Scientist: A loop glutamate on our target, a cupin domain-containing protein from Actinomycetes, meets both an asparagine and a phenylalanine of the starting nanobody.

The target is: MPEDNKDGVVMDRCVNAHEVELNPLPLLEHDILAGRPMAAAKILGECGGTEVGVWTLTTGAVRDVEADEVFVVLAGDATVRFQTGESIELAPGAVVRLHEGERTEWEVRSALRKVYVAVG

The starting binder is: EVQLVESGGGLVQPGGSLRLSCAASGRTLSDLRTAWFRQAPGQEREFVAGIRPVSGSTLYADSVRGRFTNSRDNSKNTLYLQMNSLRAEDTAVYYCAAAHPGRGGNIRNGAFMHYWGQGTLVTVSS

Predicted structure:
Amino acid sequence: MPEDNKDGVVMDRCVNAHEVELNPLPLLEHDILAGRPMAAAKILGECGGTEVGVWTLTTGAVRDVEADEVFVVLAGDATVRFQTGESIELAPGAVVRLHEGERTEWEVRSALRKVYVAVG
Amino acid sequence: EVQLVESGGGLVQPGGSLRLSCAASGRTLSDLRTAWFRQAPGQEREFVAGIRPVSGSTLYADSVRGRFTNSRDNSKNTLYLQMNSLRAEDTAVYYCAAAHPGRGGNIRNGAFMHYWGQGTLVTVSS
Repeated sequence: MPEDNKDGVVMDRCVNAHEVELNPLPLLEHDILAGRPMAAAKILGECGGTEVGVWTLTTGAVRDVEADEVFVVLAGDATVRFQTGESIELAPGAVVRLHEGERTEWEVRSALRKVYVAVG
Repeated sequence: EVQLVESGGGLVQPGGSLRLSCAASGRTLSDLRTAWFRQAPGQEREFVAGIRPVSGSTLYADSVRGRFTNSRDNSKNTLYLQMNSLRAEDTAVYYCAAAHPGRGGNIRNGAFMHYWGQGTLVTVSS
């Protein structure tokens, strides 16, 4: 086959997002603002050009540049601050819309776990 | 540290073919979003082709669809771009790029790429 193309969603039909084993994501030293946060994630699959996955960030503070995404918080306690001055408090059940290119700072007080759907 | 090294560029006549390679070290390519970009003189770098890590789905810019085929050989940790039916407008420096999975980001947008190769020049000329 001239291209390695697969249609539709490529993931298990059902997974428990609380229990998915995640792989460490490196954080660049200059993106760490406080503490010793650790990030991890697992891509579960894709749907319609979007990436579906689970992401975690432990206690600490980081800066980031966001993708075009929606996420739902499964666990944790954190504040995300936008370069515009807006901030959002994160707790289980929060559903948040992020736009590509937004500059953010994440202050995590209790390890954050989210399911995200993002343009991948 | 992920390192990417392109090879296979050169001079080719219109209608000809070339196969570019991108050898990776430091991390398995199947764990990364990977893509080819190109930059012609005086122009911005543009997306050419990409591979999503989990699904293995391939994407192509409209200008190359049907002529270029990207692929990945995991045993050699190498990304390939087979370029057929080459045209003068395909002349550019071609770059392979990679990004960490699980951060989101548009694979077509070079601003989300974390690692870049040095580039390999493709010249399509009579």

Colleague: That is target E100. Numbering runs sequentially along each chain, with no antibody scheme, and mutations are always in the binder. However plausible, these structures and outcomes are computed, not measured.

Scientist: In the first trial, would R33E/F112L, in CDR1 and CDR3, make the binder better?

Colleague: Probably not; it looks far worse. Binder R33 starts in a salt bridge with target E51, while binder F112 rests against target E66, A67 and E100. The mutant has no reliable pose. Charge repulsion and loss of the ring are both plausible causes, but they can't be separated here.

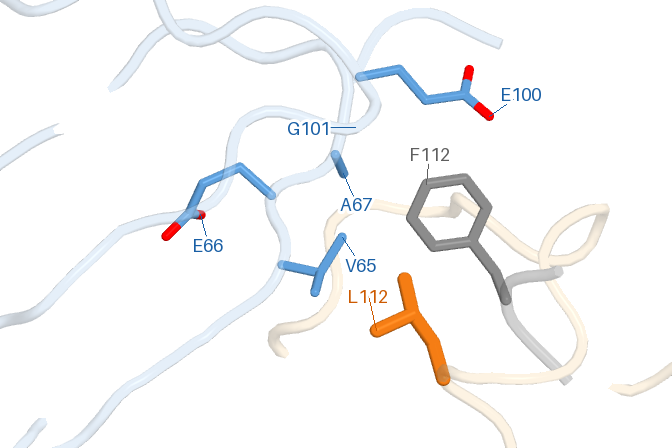
F112L beside target E66, A67 and E100, with the old side chain gray, the new one orange and target residues blue. The close-ups each come from a single predicted structure, whose polar contacts are dashed; the text counts only contacts that most of the models share.

Scientist: Tell me if N109S, in CDR3, compromises binding.

Colleague: Yes, predicted binding is weaker. Binder N109 hydrogen-bonds to target E100. The shorter serine may not reach, though the mutant's placement is too uncertain to tell.

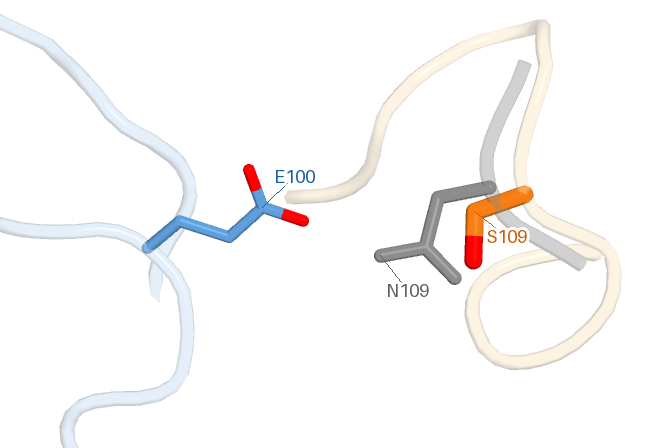
N109S with target E100.

Scientist: Is it true that G104S, also in CDR3, binds more poorly than the start?

Colleague: Yes, by prediction, so the start remains the current lead. The glycine grazes target E51, A67, A118 and V119. Serine might crowd that spot or bring an unwelcome hydroxyl, but there is no dependable pose to check.

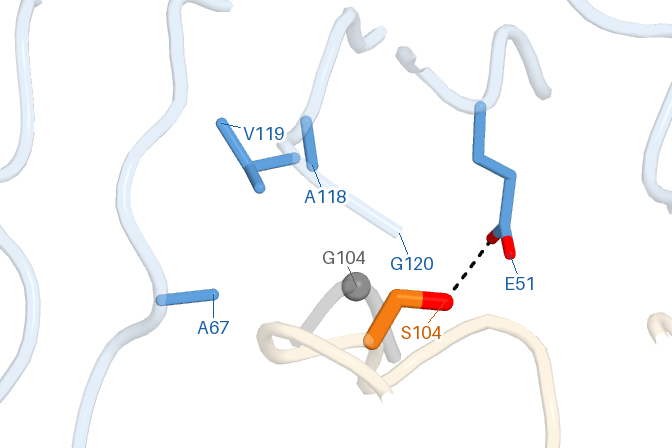
G104S among target E51, A67, A118 and V119.

Scientist: Would G104P/A111I, both in CDR3, improve the binder?

Colleague: Probably, yes, and it becomes the current lead. Proline settles against target Y116 and A118, and isoleucine reaches target V65, where alanine had no lasting contact. Binder R52 also gains a hydrogen bond to the backbone of target G120. Added nonpolar contact and a stiffer loop could both help; neither mutation earns the credit alone.

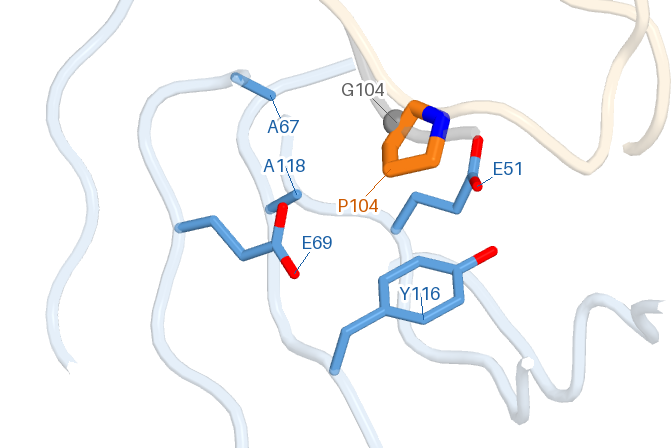
G104P near target Y116 and A118.

Scientist: Tell me if R52Q, in CDR2, weakens binding.

Colleague: Yes, it is expected to. The arginine's hydrogen bond to the backbone of target G120 disappears, and glutamine only brushes that residue. Arginine's reach and positive charge probably suit this end of the target chain.

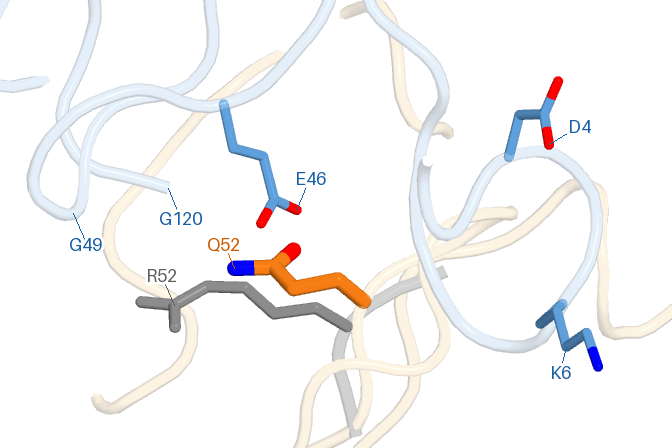
R52Q with target E46, G49 and G120.

Scientist: Does P101L, in CDR3, bind more poorly than the current lead?

Colleague: No, it is predicted to bind more strongly, and it is carried forward. The proline only skims target I43, E51 and Y116, whereas leucine packs against I43. A longer hydrophobic side chain seems a better partner for that isoleucine.

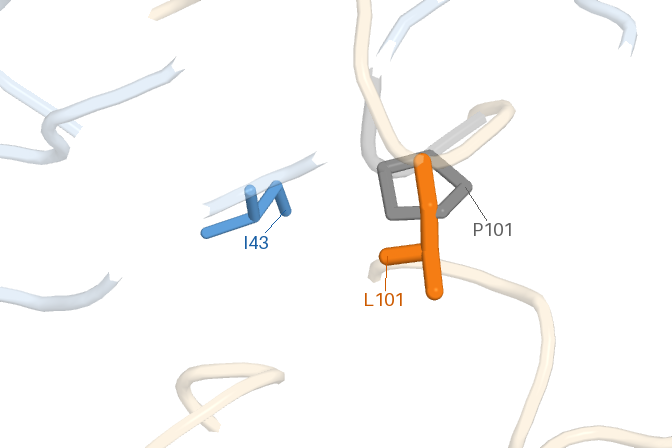
P101L beside target I43.

Scientist: Would F112N make the binder better?

Colleague: Probably not; it looks far worse. The ring lies across target V65, E66, A67 and E100, while asparagine hardly reaches the first three. New packing of binder P53 on target I43 and binder N109 on target E100 doesn't compensate. This patch appears to need a broad side chain.

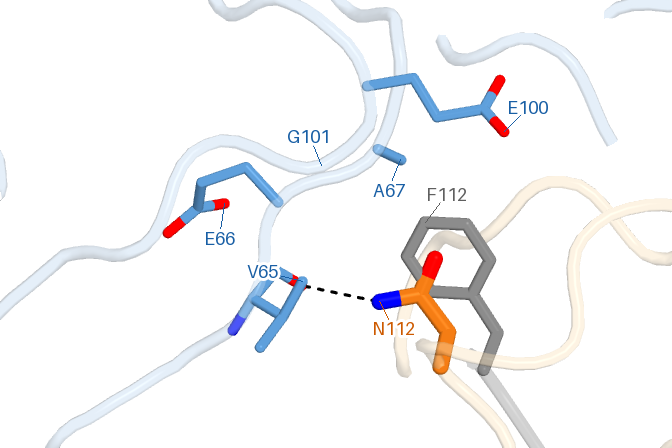
F112N with target V65, E66, A67 and E100.

Scientist: Tell me if S30T, in CDR1, compromises binding.

Colleague: No, predicted binding is about the same, and the current lead stays. Neither side chain holds a contact with the target, so the extra methyl has little to act on. Binder R52 loses its packing against target G49, at no evident cost.

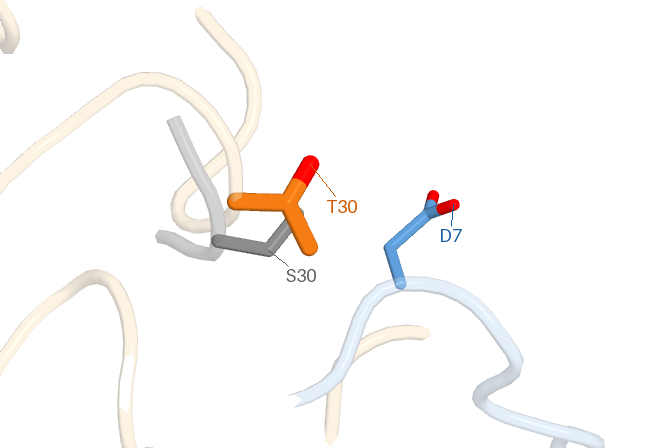
S30T with target D7.

Scientist: Is it true that R103L, in CDR3, binds more poorly?

Colleague: Yes, according to the prediction. Arginine both leans on target L25 and forms a salt bridge with target D64. Leucine keeps only the L25 contact, which suggests the charge matters. Elsewhere, binder P53 gains target I43 and binder R52 loses target G49.

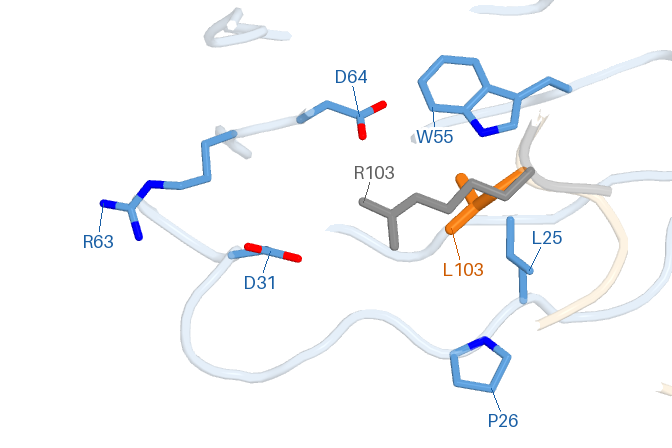
R103L near target L25 and D64.

Scientist: Would G105P/R108H, both in CDR3, be an improvement?

Colleague: Probably not; it looks much worse. The glycine lightly touches target A67, V119 and G120, and the arginine just grazes G120. The mutant can't be placed with confidence, and such faint contacts don't explain the drop. Proline might distort the loop, but histidine could also be responsible.

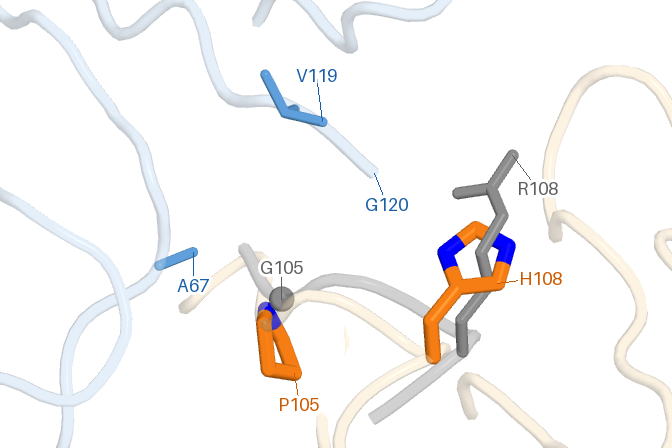
G105P/R108H with target A67, V119 and G120.

Scientist: Tell me if G102D, in the same loop, compromises binding.

Colleague: No, modelled binding is comparable, though the mutation isn't kept. Glycine's glancing contacts with target L25, A41, I43, W55 and Y116 give way to a backbone hydrogen bond to W55. Binder H100 trades target P26 for L28, binder R103 shifts its packing from target L25 to D64, and binder I107 loses target G120. Gains and losses may cancel.

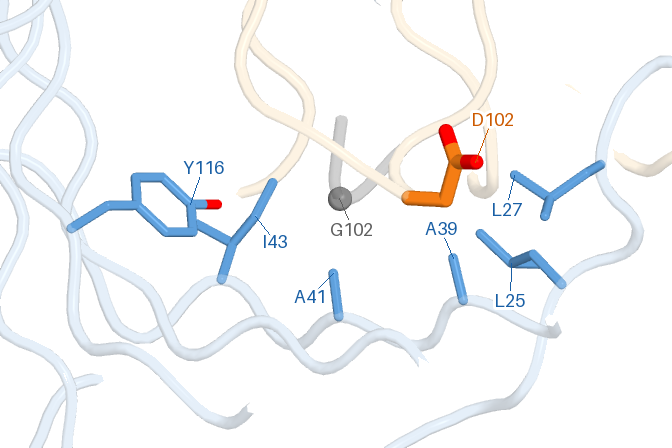
G102D among target L25, A41, I43 and Y116.

Scientist: Is F112Y a poorer binder than the current lead?

Colleague: No, predicted binding is similar, and phenylalanine stays. Tyrosine covers the same patch and adds hydrogen bonds to the backbone of target E66 and G101, while binder S55 loses a backbone hydrogen bond to target E46. Set beside the asparagine trial, this suggests the ring is what counts.

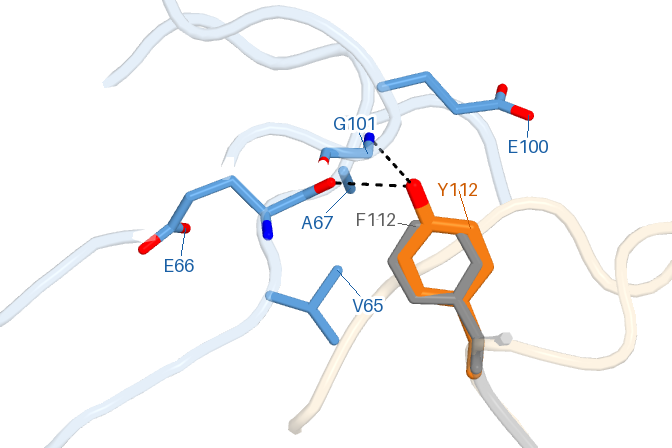
F112Y with target V65, E66, A67, E100 and G101.

Scientist: Would G110S/M113Y, both in CDR3, make the binder better?

Colleague: Probably, yes, and both join the current lead. Neither position has a steady target contact before or after, so the effect looks indirect. Binder H114 and Y115 now rest on target L28, perhaps because the loop is reshaped. The gain comes despite binder R33 losing its salt bridge to target E51, and binder R52 its packing on target E46 and G49.

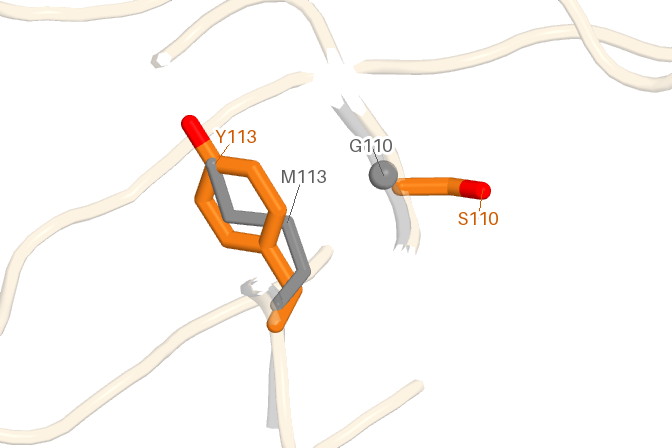
G110S/M113Y, with no target residue close enough to draw.

Scientist: Tell me if R103P/I107L, in CDR3, compromises binding.

Colleague: Yes, predicted binding falls sharply. Proline keeps the contact with target L25 but can't form arginine's salt bridge to target D64. Leucine only brushes target G120, where isoleucine packed. Binder G102 gains a backbone hydrogen bond to target Y116, and binder P104 reaches target A67, without rescuing it. The lost charge echoes R103L, though either mutation may contribute.

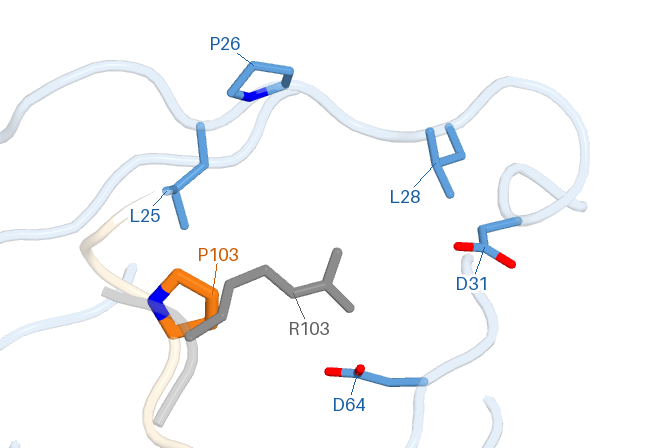
R103P near target L25 and D64.

Scientist: Is it true that S57N/H114D, in CDR2 and CDR3, binds more poorly?

Colleague: No, computed binding is comparable, and the current lead stands. Asparagine faintly touches target K6, where serine had no stable contact, and aspartate sits against target L28 as histidine did. That contact seems not to require histidine.

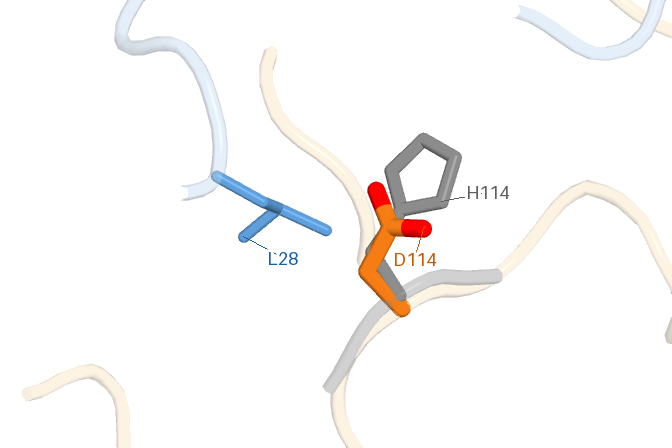
H114D beside target L28.

Scientist: Would G102D/N106S, both in CDR3, improve things?

Colleague: Probably not; it looks worse. This time aspartate packs against target A41 and K42 and hydrogen-bonds to target N23 and the I43 backbone. But serine gives up the asparagine's hydrogen bond and packing with target E100. Binder R103, P104 and H114 also lose their packing on target L25, A118 and L28, respectively. Those losses apparently outweigh the gains, which include binder R33 rejoining target E51 and binder P53 meeting target I43. Aspartate alone was neutral in an earlier lead, so serine is a suspect, though not isolated.

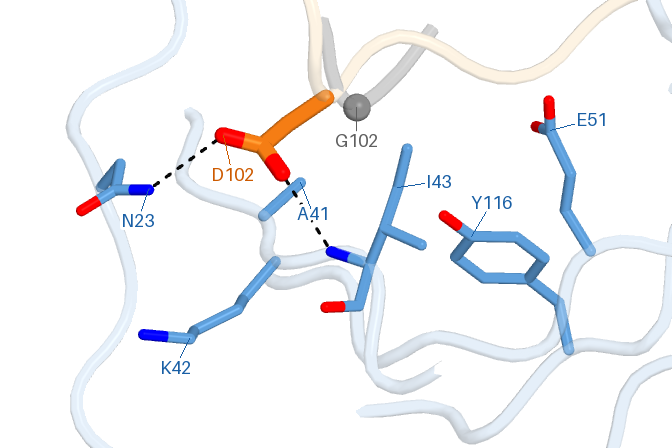
G102D among target N23, A41, K42 and I43.

Scientist: Tell me if N109V compromises binding.

Colleague: No, binding is predicted to stay about level, and asparagine is retained. Valine loses the hydrogen bond to target E100 and scarcely touches it, while binder P104 gains target A67. So that bond looks dispensable here. The earlier drop with serine may reflect the different side chain or the different surrounding design.

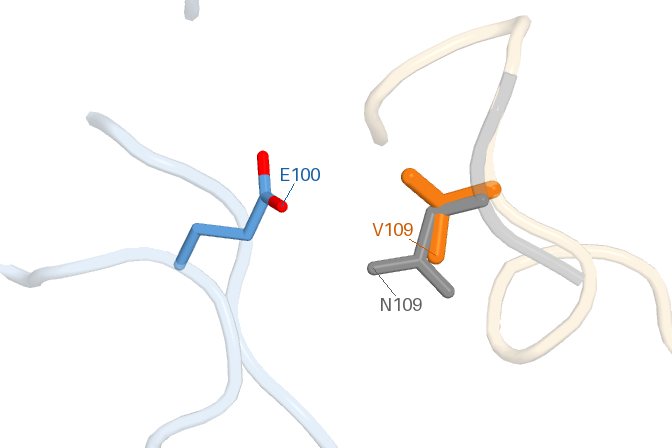
N109V with target E100.

Scientist: Which design comes out best overall?

Colleague: The one carrying P101L/G104P/G110S/A111I/M113Y. It is predicted to bind far better than the start, with a confidently modelled interface.

Its sequence is: EVQLVESGGGLVQPGGSLRLSCAASGRTLSDLRTAWFRQAPGQEREFVAGIRPVSGSTLYADSVRGRFTNSRDNSKNTLYLQMNSLRAEDTAVYYCAAAHLGRPGNIRNSIFYHYWGQGTLVTVSS

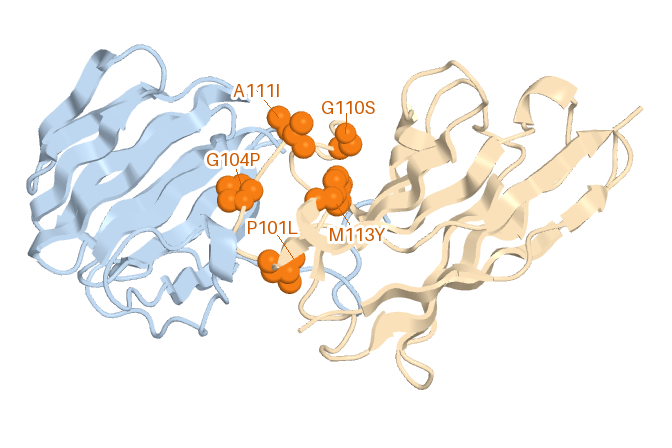
The whole final complex, target pale blue and binder pale orange, with side chains that differ from the start as orange spheres.

Scientist: So what does this target want from a binder?

Colleague: The predictions favor a CDR3 that covers nonpolar patches and pairs with nearby acidic residues. Single mutations give the clearest evidence: leucine at binder 101 against target I43, arginine at binder 103 spanning target L25 and D64, and an aromatic ring at binder 112 over target V65, E66, A67 and E100. In CDR2, they prefer arginine to glutamine at 52.

Paired mutations less directly support binder P104 against target Y116 and A118, together with binder I111, as well as binder N106 at target E100 and binder I107 at target G120. Binder S110 with Y113 is also favored, possibly for bringing the loop's end onto target L28.

The predictions argue against a small polar residue at binder 112, removing the charge at 103, or serine at 104 or 109, and against the pairs R33E/F112L and G105P/R108H. Extra hydrogen bonds alone bring no dependable predicted gain.